The target is a bacterial ABM domain-containing protein: MATERKIGAFLEITMKVNESDRVAAASVYTKYRQPFLDTIAGAASKQLLVREEDVQVLHGFTSLAEAEGYLKSDLFNQDVVVELKPFFQAAPDIKIYSVVG

The starting binder was a nanobody: EVQLVESGGGLVQPGRSLTLSCAASGSITDDIAMGWYRQAPGKQRELVAAILDTLISYADSVKGRFTISRDNAKNSIYLQMNSLRPEDTALYYCARIIGLGPEDNYWGQGTQVTVSS

Predicted structure:
């Protein structure tokens, strides 16, 4: 059995992105997925979720504190946000959840 | 490094169809964003269609008329263009989409599509 990463928190960043821009916005996600997993403390998973109304990057962290830490990081503020900013129709919705169960 | 070669352009009458092809020099996989852009005289290069895994995007002006597809076995993407209009006249470029803007992409040489009434 592969070693499972223990996720203690999820960070949900939800964005309204025009349908015509979704692949371009998703390519920013793809560009920064491995750097997130390799360099961000506690980073355990990263997935792009899509539905008709919006898109969401779902981040798993080993702890809540590490999720909060990511939101202060240079990777998030100076790389990810800067490259996603042209696609925002409104301020992204950012929520952090602790895992219970 | 990736080289992209477009083909299939030409002169067609309005209402007709064309299929554009783009062959990549290396393997393209589902996690690589690929797309078609076009540039008409006097206009900026604009996205026409893009594909990443199961996610597909179209410009509003072509939705319902154009279809992008990918064949990983042939290292190729395609653009099926139906119900062509004079305003679809442009140089069409295949791209590997890497960043926010066209300047970051890997580009092919382009194939001309001319729709003449």
């Amino acid at each position: 059995m592969a070693t499972e990463r223990k996720i203690g928190a999820f960070l949900e960043i939800t964005m309204k992105v025009n349908e015509s821009d979704r692949v371009a916005a998703a390519s920013v996600y793809t560009k920064y997925r491995q750097p997130f997993l390799d360099t961000i403390a506690g980073a355990a998973s990263k997935q792009l979720l899509v539905r008709e109304e919006d898109v969401q990057v779902l981040h798993g962290f080993t702890s809540l504190a590490e999720a909060e830490g990511y939101l202060k990081s240079d990777l998030f503020n100076q790389d990810v946000v800067v490259e996603l900013k042209p696609f925002f129709q409104a301020a992204p919705d950012i929520k952090i959840y602790s895992v219970v169960g | 490094e990736v080289q992209l070669v477009e083909s299939g352009g030409g002169l067609v009458q309005p209402g007709r169809s064309l299929t554009l092809s783009c062959a990549a020099s290396g393997s393209i996989t589902d996690d690589i964003a690929m797309g078609w852009y076009r540039q008409a005289p006097g206009k900026q290069r604009e996205l026409v269609a893009a594909i990443l895994d199961t996610l597909i995007s179209y410009a509003d002006s072509v939705k319902g008329r154009f279809t992008i597809s990918r064949d990983n076995a042939k290292n190729s993407i395609y653009l099926q263009m139906n119900s062509l209009r004079p305003e679809d006249t442009a140089l069409y470029y295949c791209a590997r989409i890497i960043g926010l803007g066209p300047e970051d992409n890997y580009w092919g040489q382009g194939t001309q599509v001319t729709v003449s009434s």

The site is mostly helical. One stretch of the target, from Glu19 to Lys31, presents small side chains such as Ser20, Val23, Ala26 and Ser27 among charged ones. A second contributes Val82, Glu83 and Phe87, and Val50 joins from a strand.

Both the structures and the effect of each sequence change were inferred from computer predictions, not measured. Each round compared a variant with the working design, the best one up to that point. Residues are numbered sequentially along each chain, not by an antibody scheme.

## Round 1: S57N

Replacing Ser57 in the binder's CDR2 with asparagine made the modelled interface deteriorate. Asparagine carries a bulkier amide in place of serine's hydroxyl, but neither design could be placed reliably on the target, so no contact explained the result.

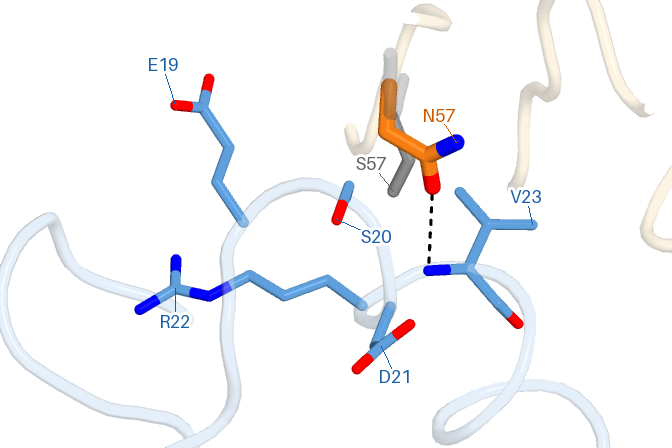
S57N beside target Glu19 to Val23, with the old side chain in gray, the new one in orange and target residues in blue. Throughout, dashed lines are the polar contacts of just the one model drawn; some don't hold up in repeat predictions, and the text doesn't count them.

## Round 2: L52V

L52V, also in CDR2, was expected to give a weaker binder. Valine kept the position hydrophobic while shortening its reach. With no dependable binding geometry before or after, it was unclear whether that reach mattered.

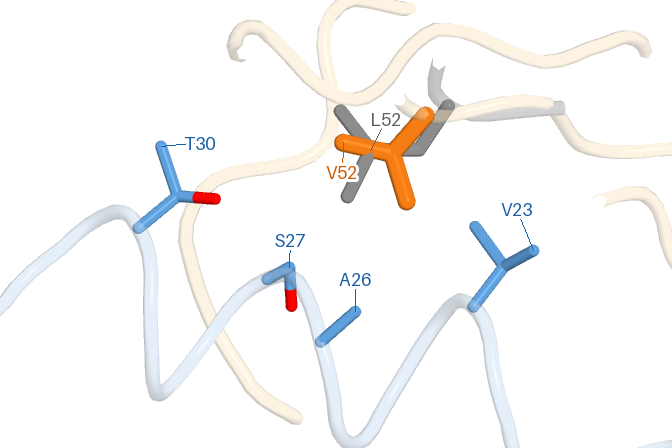
L52V with target Val23, Ala26, Ser27 and Thr30.

## Round 3: L100D

In CDR3, L100D left the modelled interface about as good as before. This variant did settle on the target, with Asp100 against target Phe87 and close to the negative charge of target Glu83. Repulsion between the two carboxylates may have offset any benefit. The starting sequence remained the working design.

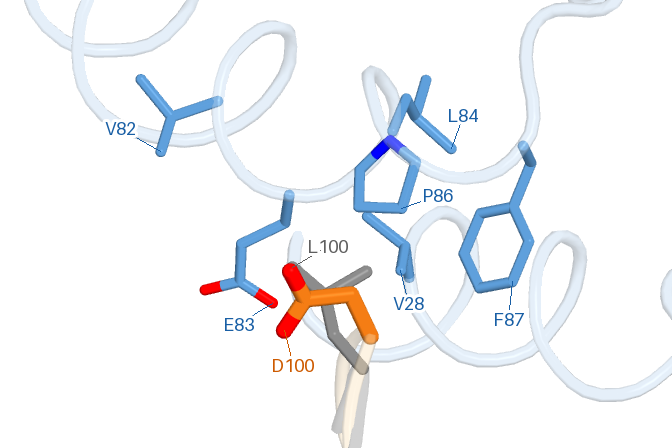
L100D near target Val28, Glu83, Pro86 and Phe87.

## Round 4: L55W and S57N

Pairing L55W with S57N in CDR2 produced a weaker predicted binder. No reliable arrangement emerged to show what the large tryptophan ring did. Asparagine had already been unfavorable alone, so the decline could not be pinned on tryptophan.

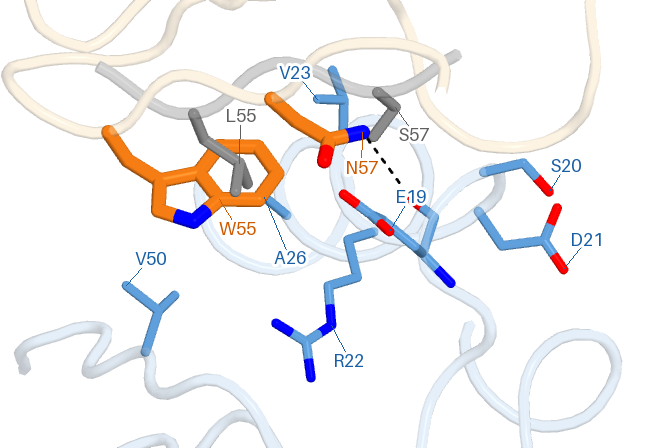
L55W and S57N beside target Glu19 to Val23, Ala26 and Val50.

## Round 5: L55G

The modelled interface also deteriorated with L55G. Glycine removes the hydrophobic side chain and loosens the backbone. Either could have been costly in CDR2, but the binder's placement was too uncertain to tell.

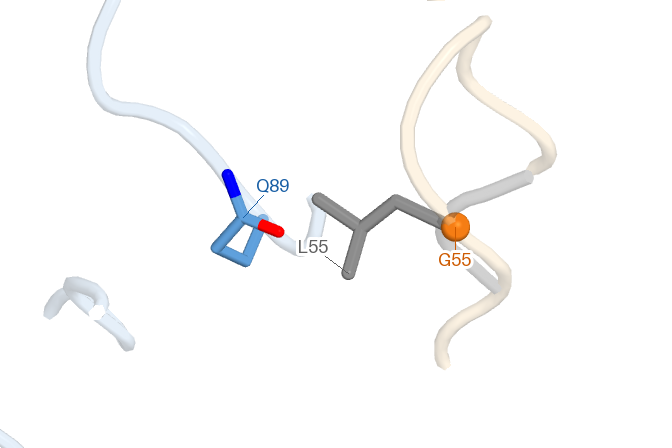
L55G near target Gln89, with the old binder laid onto the new pose.

## Round 6: L55M

A gentler substitution at the same position, L55M, was likewise expected to weaken binding. Methionine resembles leucine in size and greasiness but is unbranched and more flexible. There were again no trustworthy contacts to explain the difference.

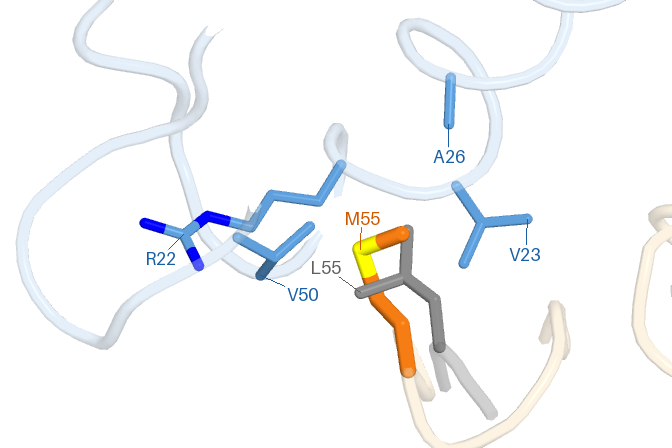
L55M with target Arg22, Val23, Ala26 and Val50.

## Round 7: S57T and G101Y

With S57T in CDR2 and G101Y in CDR3, the modelled interface improved, and this variant became the working design. The binder now took up a defined position. Thr57 hydrogen-bonded to the backbone of target Glu19 and rested against Ser20 and Val23, while the binder's Tyr101 made no consistent contact with the target. It is tempting to credit the residue with the contacts, but the substitutions came together and this round could not separate them.

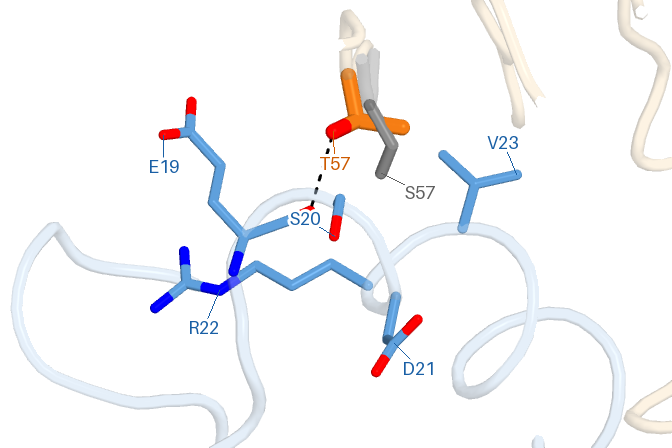
S57T beside target Glu19 to Val23.

## Round 8: L52G

L52G was expected to make a far weaker binder. In the working design, Leu52 lay against target Ala26 and Ser27, small residues that leave room for a hydrophobic side chain to approach the helix. With glycine, the binder lost its defined placement, suggesting that a side chain here helped seat CDR2.

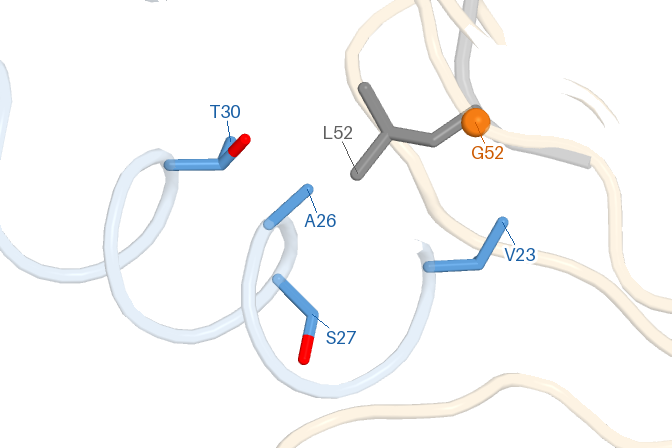
L52G near target Val23, Ala26, Ser27 and Thr30, with the variant laid onto the earlier design's pose.

## Round 9: L55Y

Changing Leu55 to tyrosine caused the modelled interface to deteriorate. Leucine had nestled among target Arg22, Val23 and Val50, where the valines and the arginine's carbon chain offer a nonpolar surface. The tyrosine variant could not be positioned reliably, perhaps because its rigid ring fitted that surface poorly.

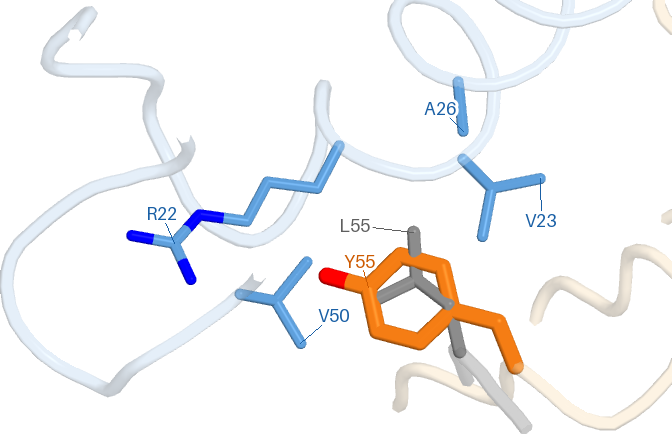
L55Y with target Arg22, Val23, Ala26 and Val50.

## Round 10: L52V

Tried in the new background, L52V made little difference to predicted binding and was not kept. Valine leaned on target Val23 where leucine had met Ala26 and Ser27, and the binder's Thr57 lost its contact with target Ser20. The new hydrophobic contact may have made up for those lost. The same substitution had been unfavorable in round 1, so its effect depended on the surrounding sequence.

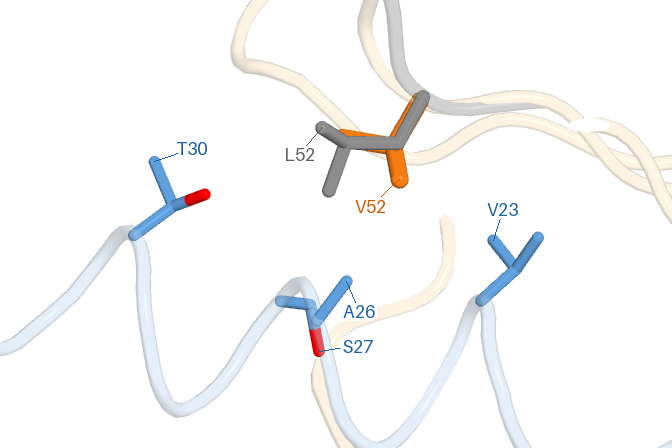
L52V beside target Val23, Ala26, Ser27 and Thr30.

## Round 11: L100G

L100G in CDR3 improved the modelled interface and was carried forward. Leu100 had rested on target Pro86 and Phe87. Glycine gave up those contacts and instead hydrogen-bonded through its backbone to target Glu83.

The rest of the loop engaged too. The Gly99 backbone bonded to target Ser27, Tyr101 settled against target Glu83, and Asp104 formed a salt bridge with target Lys31, although Leu55 lost touch with target Val50. Glycine's small size and flexibility probably let CDR3 fit more closely against the helices.

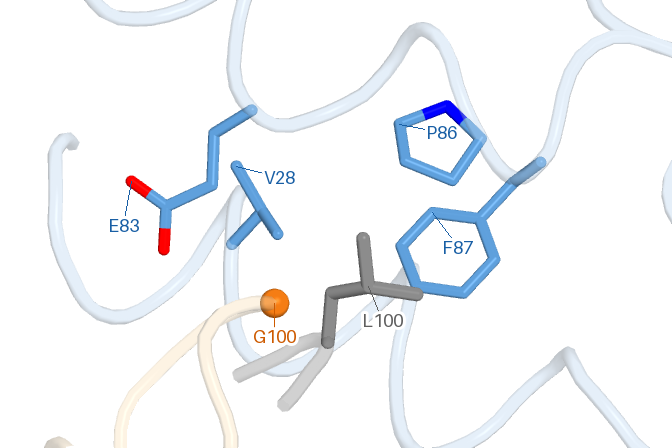
L100G with target Val28, Glu83, Pro86 and Phe87.

## Round 12: T57S

T57S restored the starting serine and was expected to give a stronger binder, so it entered the working design. Ser57 kept threonine's contacts with target Ser20 and Val23 and its hydrogen bond to the Glu19 backbone, and added bonds to the backbone of Arg22 and Val23. Without threonine's methyl group, the hydroxyl could presumably tuck closer to the helix. A tight space would also fit the earlier result with the larger asparagine.

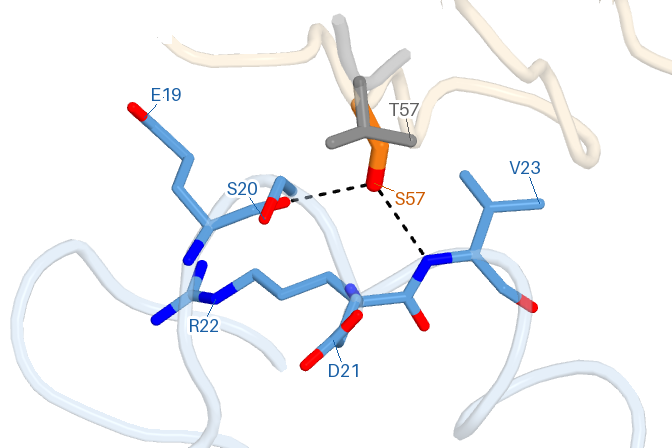
T57S beside target Glu19 to Val23.

## Round 13: D31N

Predicted binding was essentially unchanged by D31N in CDR1, which was not kept. Aspartate and asparagine each only grazed target Thr30, so the charge seemed to matter little at this edge of the interface.

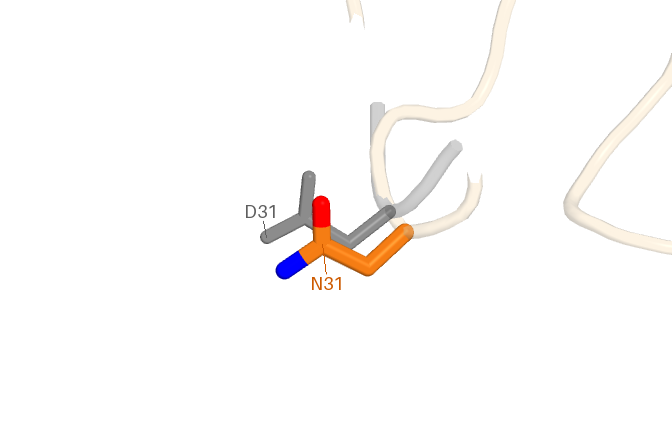
D31N, with no target residue close enough to be drawn.

## Round 14: L55E and G100Y

The modelled interface deteriorated sharply when L55E and G100Y were combined. Glu55 still lay against target Arg22 and Val23, but brought a charge to a partly nonpolar patch. Tyr100 contacted target Pro86 and Phe87, as leucine once had, and lacked glycine's backbone bond to Glu83.

Ser57 lost its bond to target Arg22 and its packing against Val23, and Gly99 lost its bond to target Ser27. The binder's Leu47 and Leu52 gained contacts, but its Asp60 came near the like charge of target Glu19. The whole binder appeared to have shifted, and neither substitution could be blamed alone.

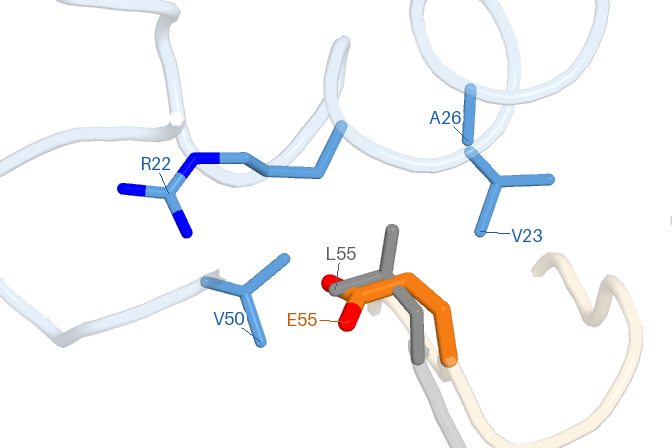
L55E with target Arg22, Val23, Ala26 and Val50.

## Round 15: I98V

Trimming Ile98 in CDR3 to valine had no clear effect on the modelled interface, and the working design stood. Isoleucine had only brushed target Ser27, Lys31 and Glu83, and valine still brushed the first two. The missing carbon had apparently been doing little.

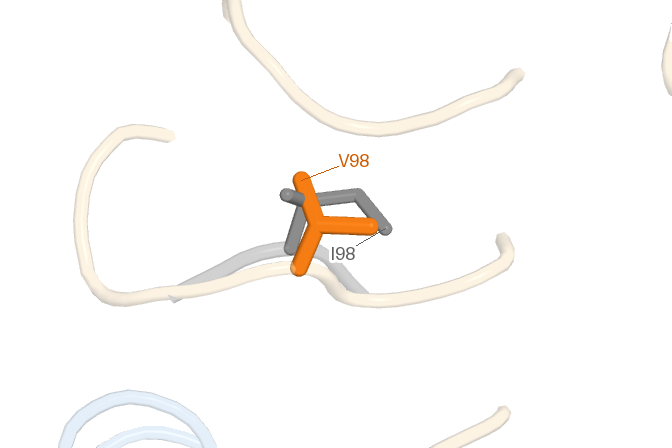
I98V, with no target residue near enough to be shown.

## Round 16: I97S

Next door, I97S gave a weaker predicted binder. Ile97 had made only light contact with target Val23 and Ser27, and serine made none that persisted. Ile98 gained a contact with target Ala24 and a backbone bond to Ser27, but Gly99 and Gly100 both lost their hydrogen bonds to the target. The bulky isoleucine may therefore have mattered mainly for holding CDR3 in shape.

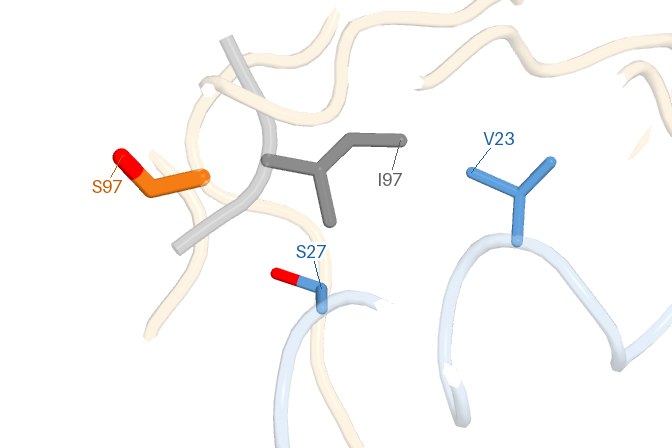
I97S with target Val23 and Ser27.

## Round 17: G99S

Adding a small side chain with G99S made the modelled interface deteriorate greatly. Gly99 had bonded through its backbone to target Ser27, whereas serine merely skimmed Ala24, Ser27, Val28 and Glu83. The bonds from Gly100 to target Glu83 and from Ser57 to target Arg22 disappeared too.

Ile97 picked up target Ala24, and Tyr101 reached target Pro86 and the Val82 backbone, but these gains did not compensate. The loop's close approach probably required either glycine's lack of a side chain or its unusual backbone freedom.

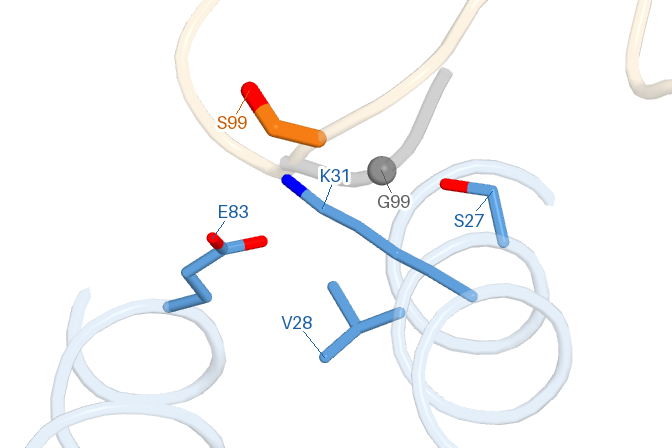
G99S among target Ser27, Val28, Lys31 and Glu83.

## Round 18: L52F and G99S

Combining L52F with G99S was also expected to yield a far weaker binder. Phe52 spread across target Val23, Ala26 and Thr30, where leucine had met only Ala26, but the hydrogen bonds lost in round 17 were lost again. G99S alone had been enough for a large decline. The broader aromatic contact did not rescue it, and phenylalanine's own effect remained unknown.

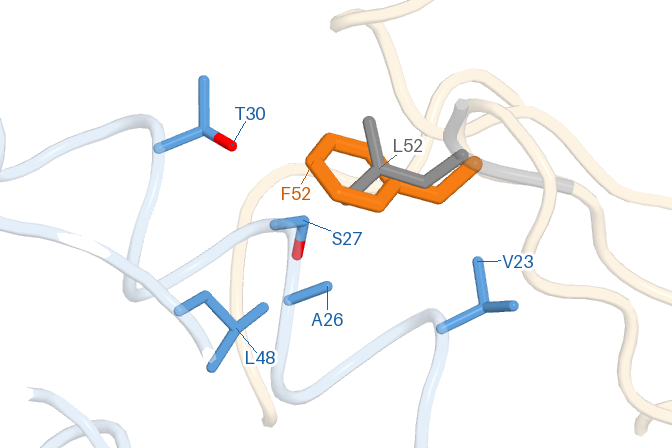
L52F with target Val23, Ala26, Ser27, Thr30 and Leu48.

## The resulting design

The best design of the series was the one from round 12: EVQLVESGGGLVQPGRSLTLSCAASGSITDDIAMGWYRQAPGKQRELVAAILDTLISYADSVKGRFTISRDNAKNSIYLQMNSLRPEDTALYYCARIIGGYPEDNYWGQGTQVTVSS

It differed from the start by L100G and G101Y, with position 57 back at serine. It was expected to be a far stronger binder than the start, although its predicted interface was only moderately certain.

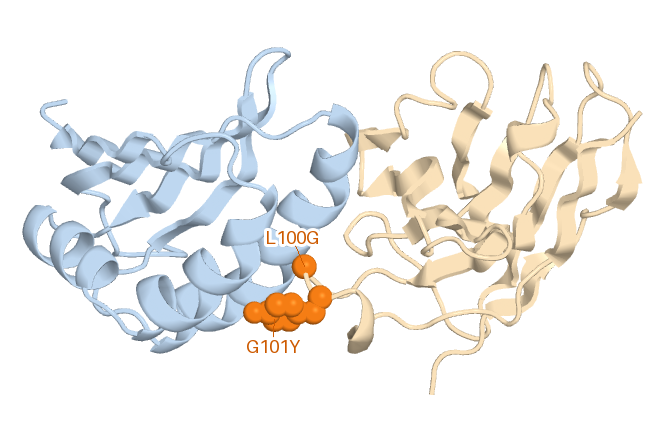
The whole final complex, with the target in pale blue, the binder in pale orange and the side chains that differ from the start as orange spheres.

## What this target wants

In CDR2, the predictions favored a compact hydrophobic surface around target Val23, with Ala50 on Val23 itself, Leu52 on Ala26, and Leu55 on Arg22 and Val23. No replacement matched leucine at binder position 55, while position 52 tolerated valine in one background. Position 57 did best with serine, whose small hydroxyl side chain reached the target's backbone. Nearby, framework Lys63 formed a salt bridge with target Glu19, though neither Lys63 nor Ala50 was varied.

In CDR3, the predictions favored glycines at 99 and 100, bonding through their backbones to target Ser27 and Glu83. Tyr101 lay against Glu83, although it was never tested alone, and Ile97 seemed to support the loop. Binder positions 31 and 98 accepted conservative changes.

The predictions argued against removing the side chain at 52, replacing Leu55, enlarging Ser57, putting serine at 97, or adding side chains at 99 and 100, where this target appeared to prefer bare backbone.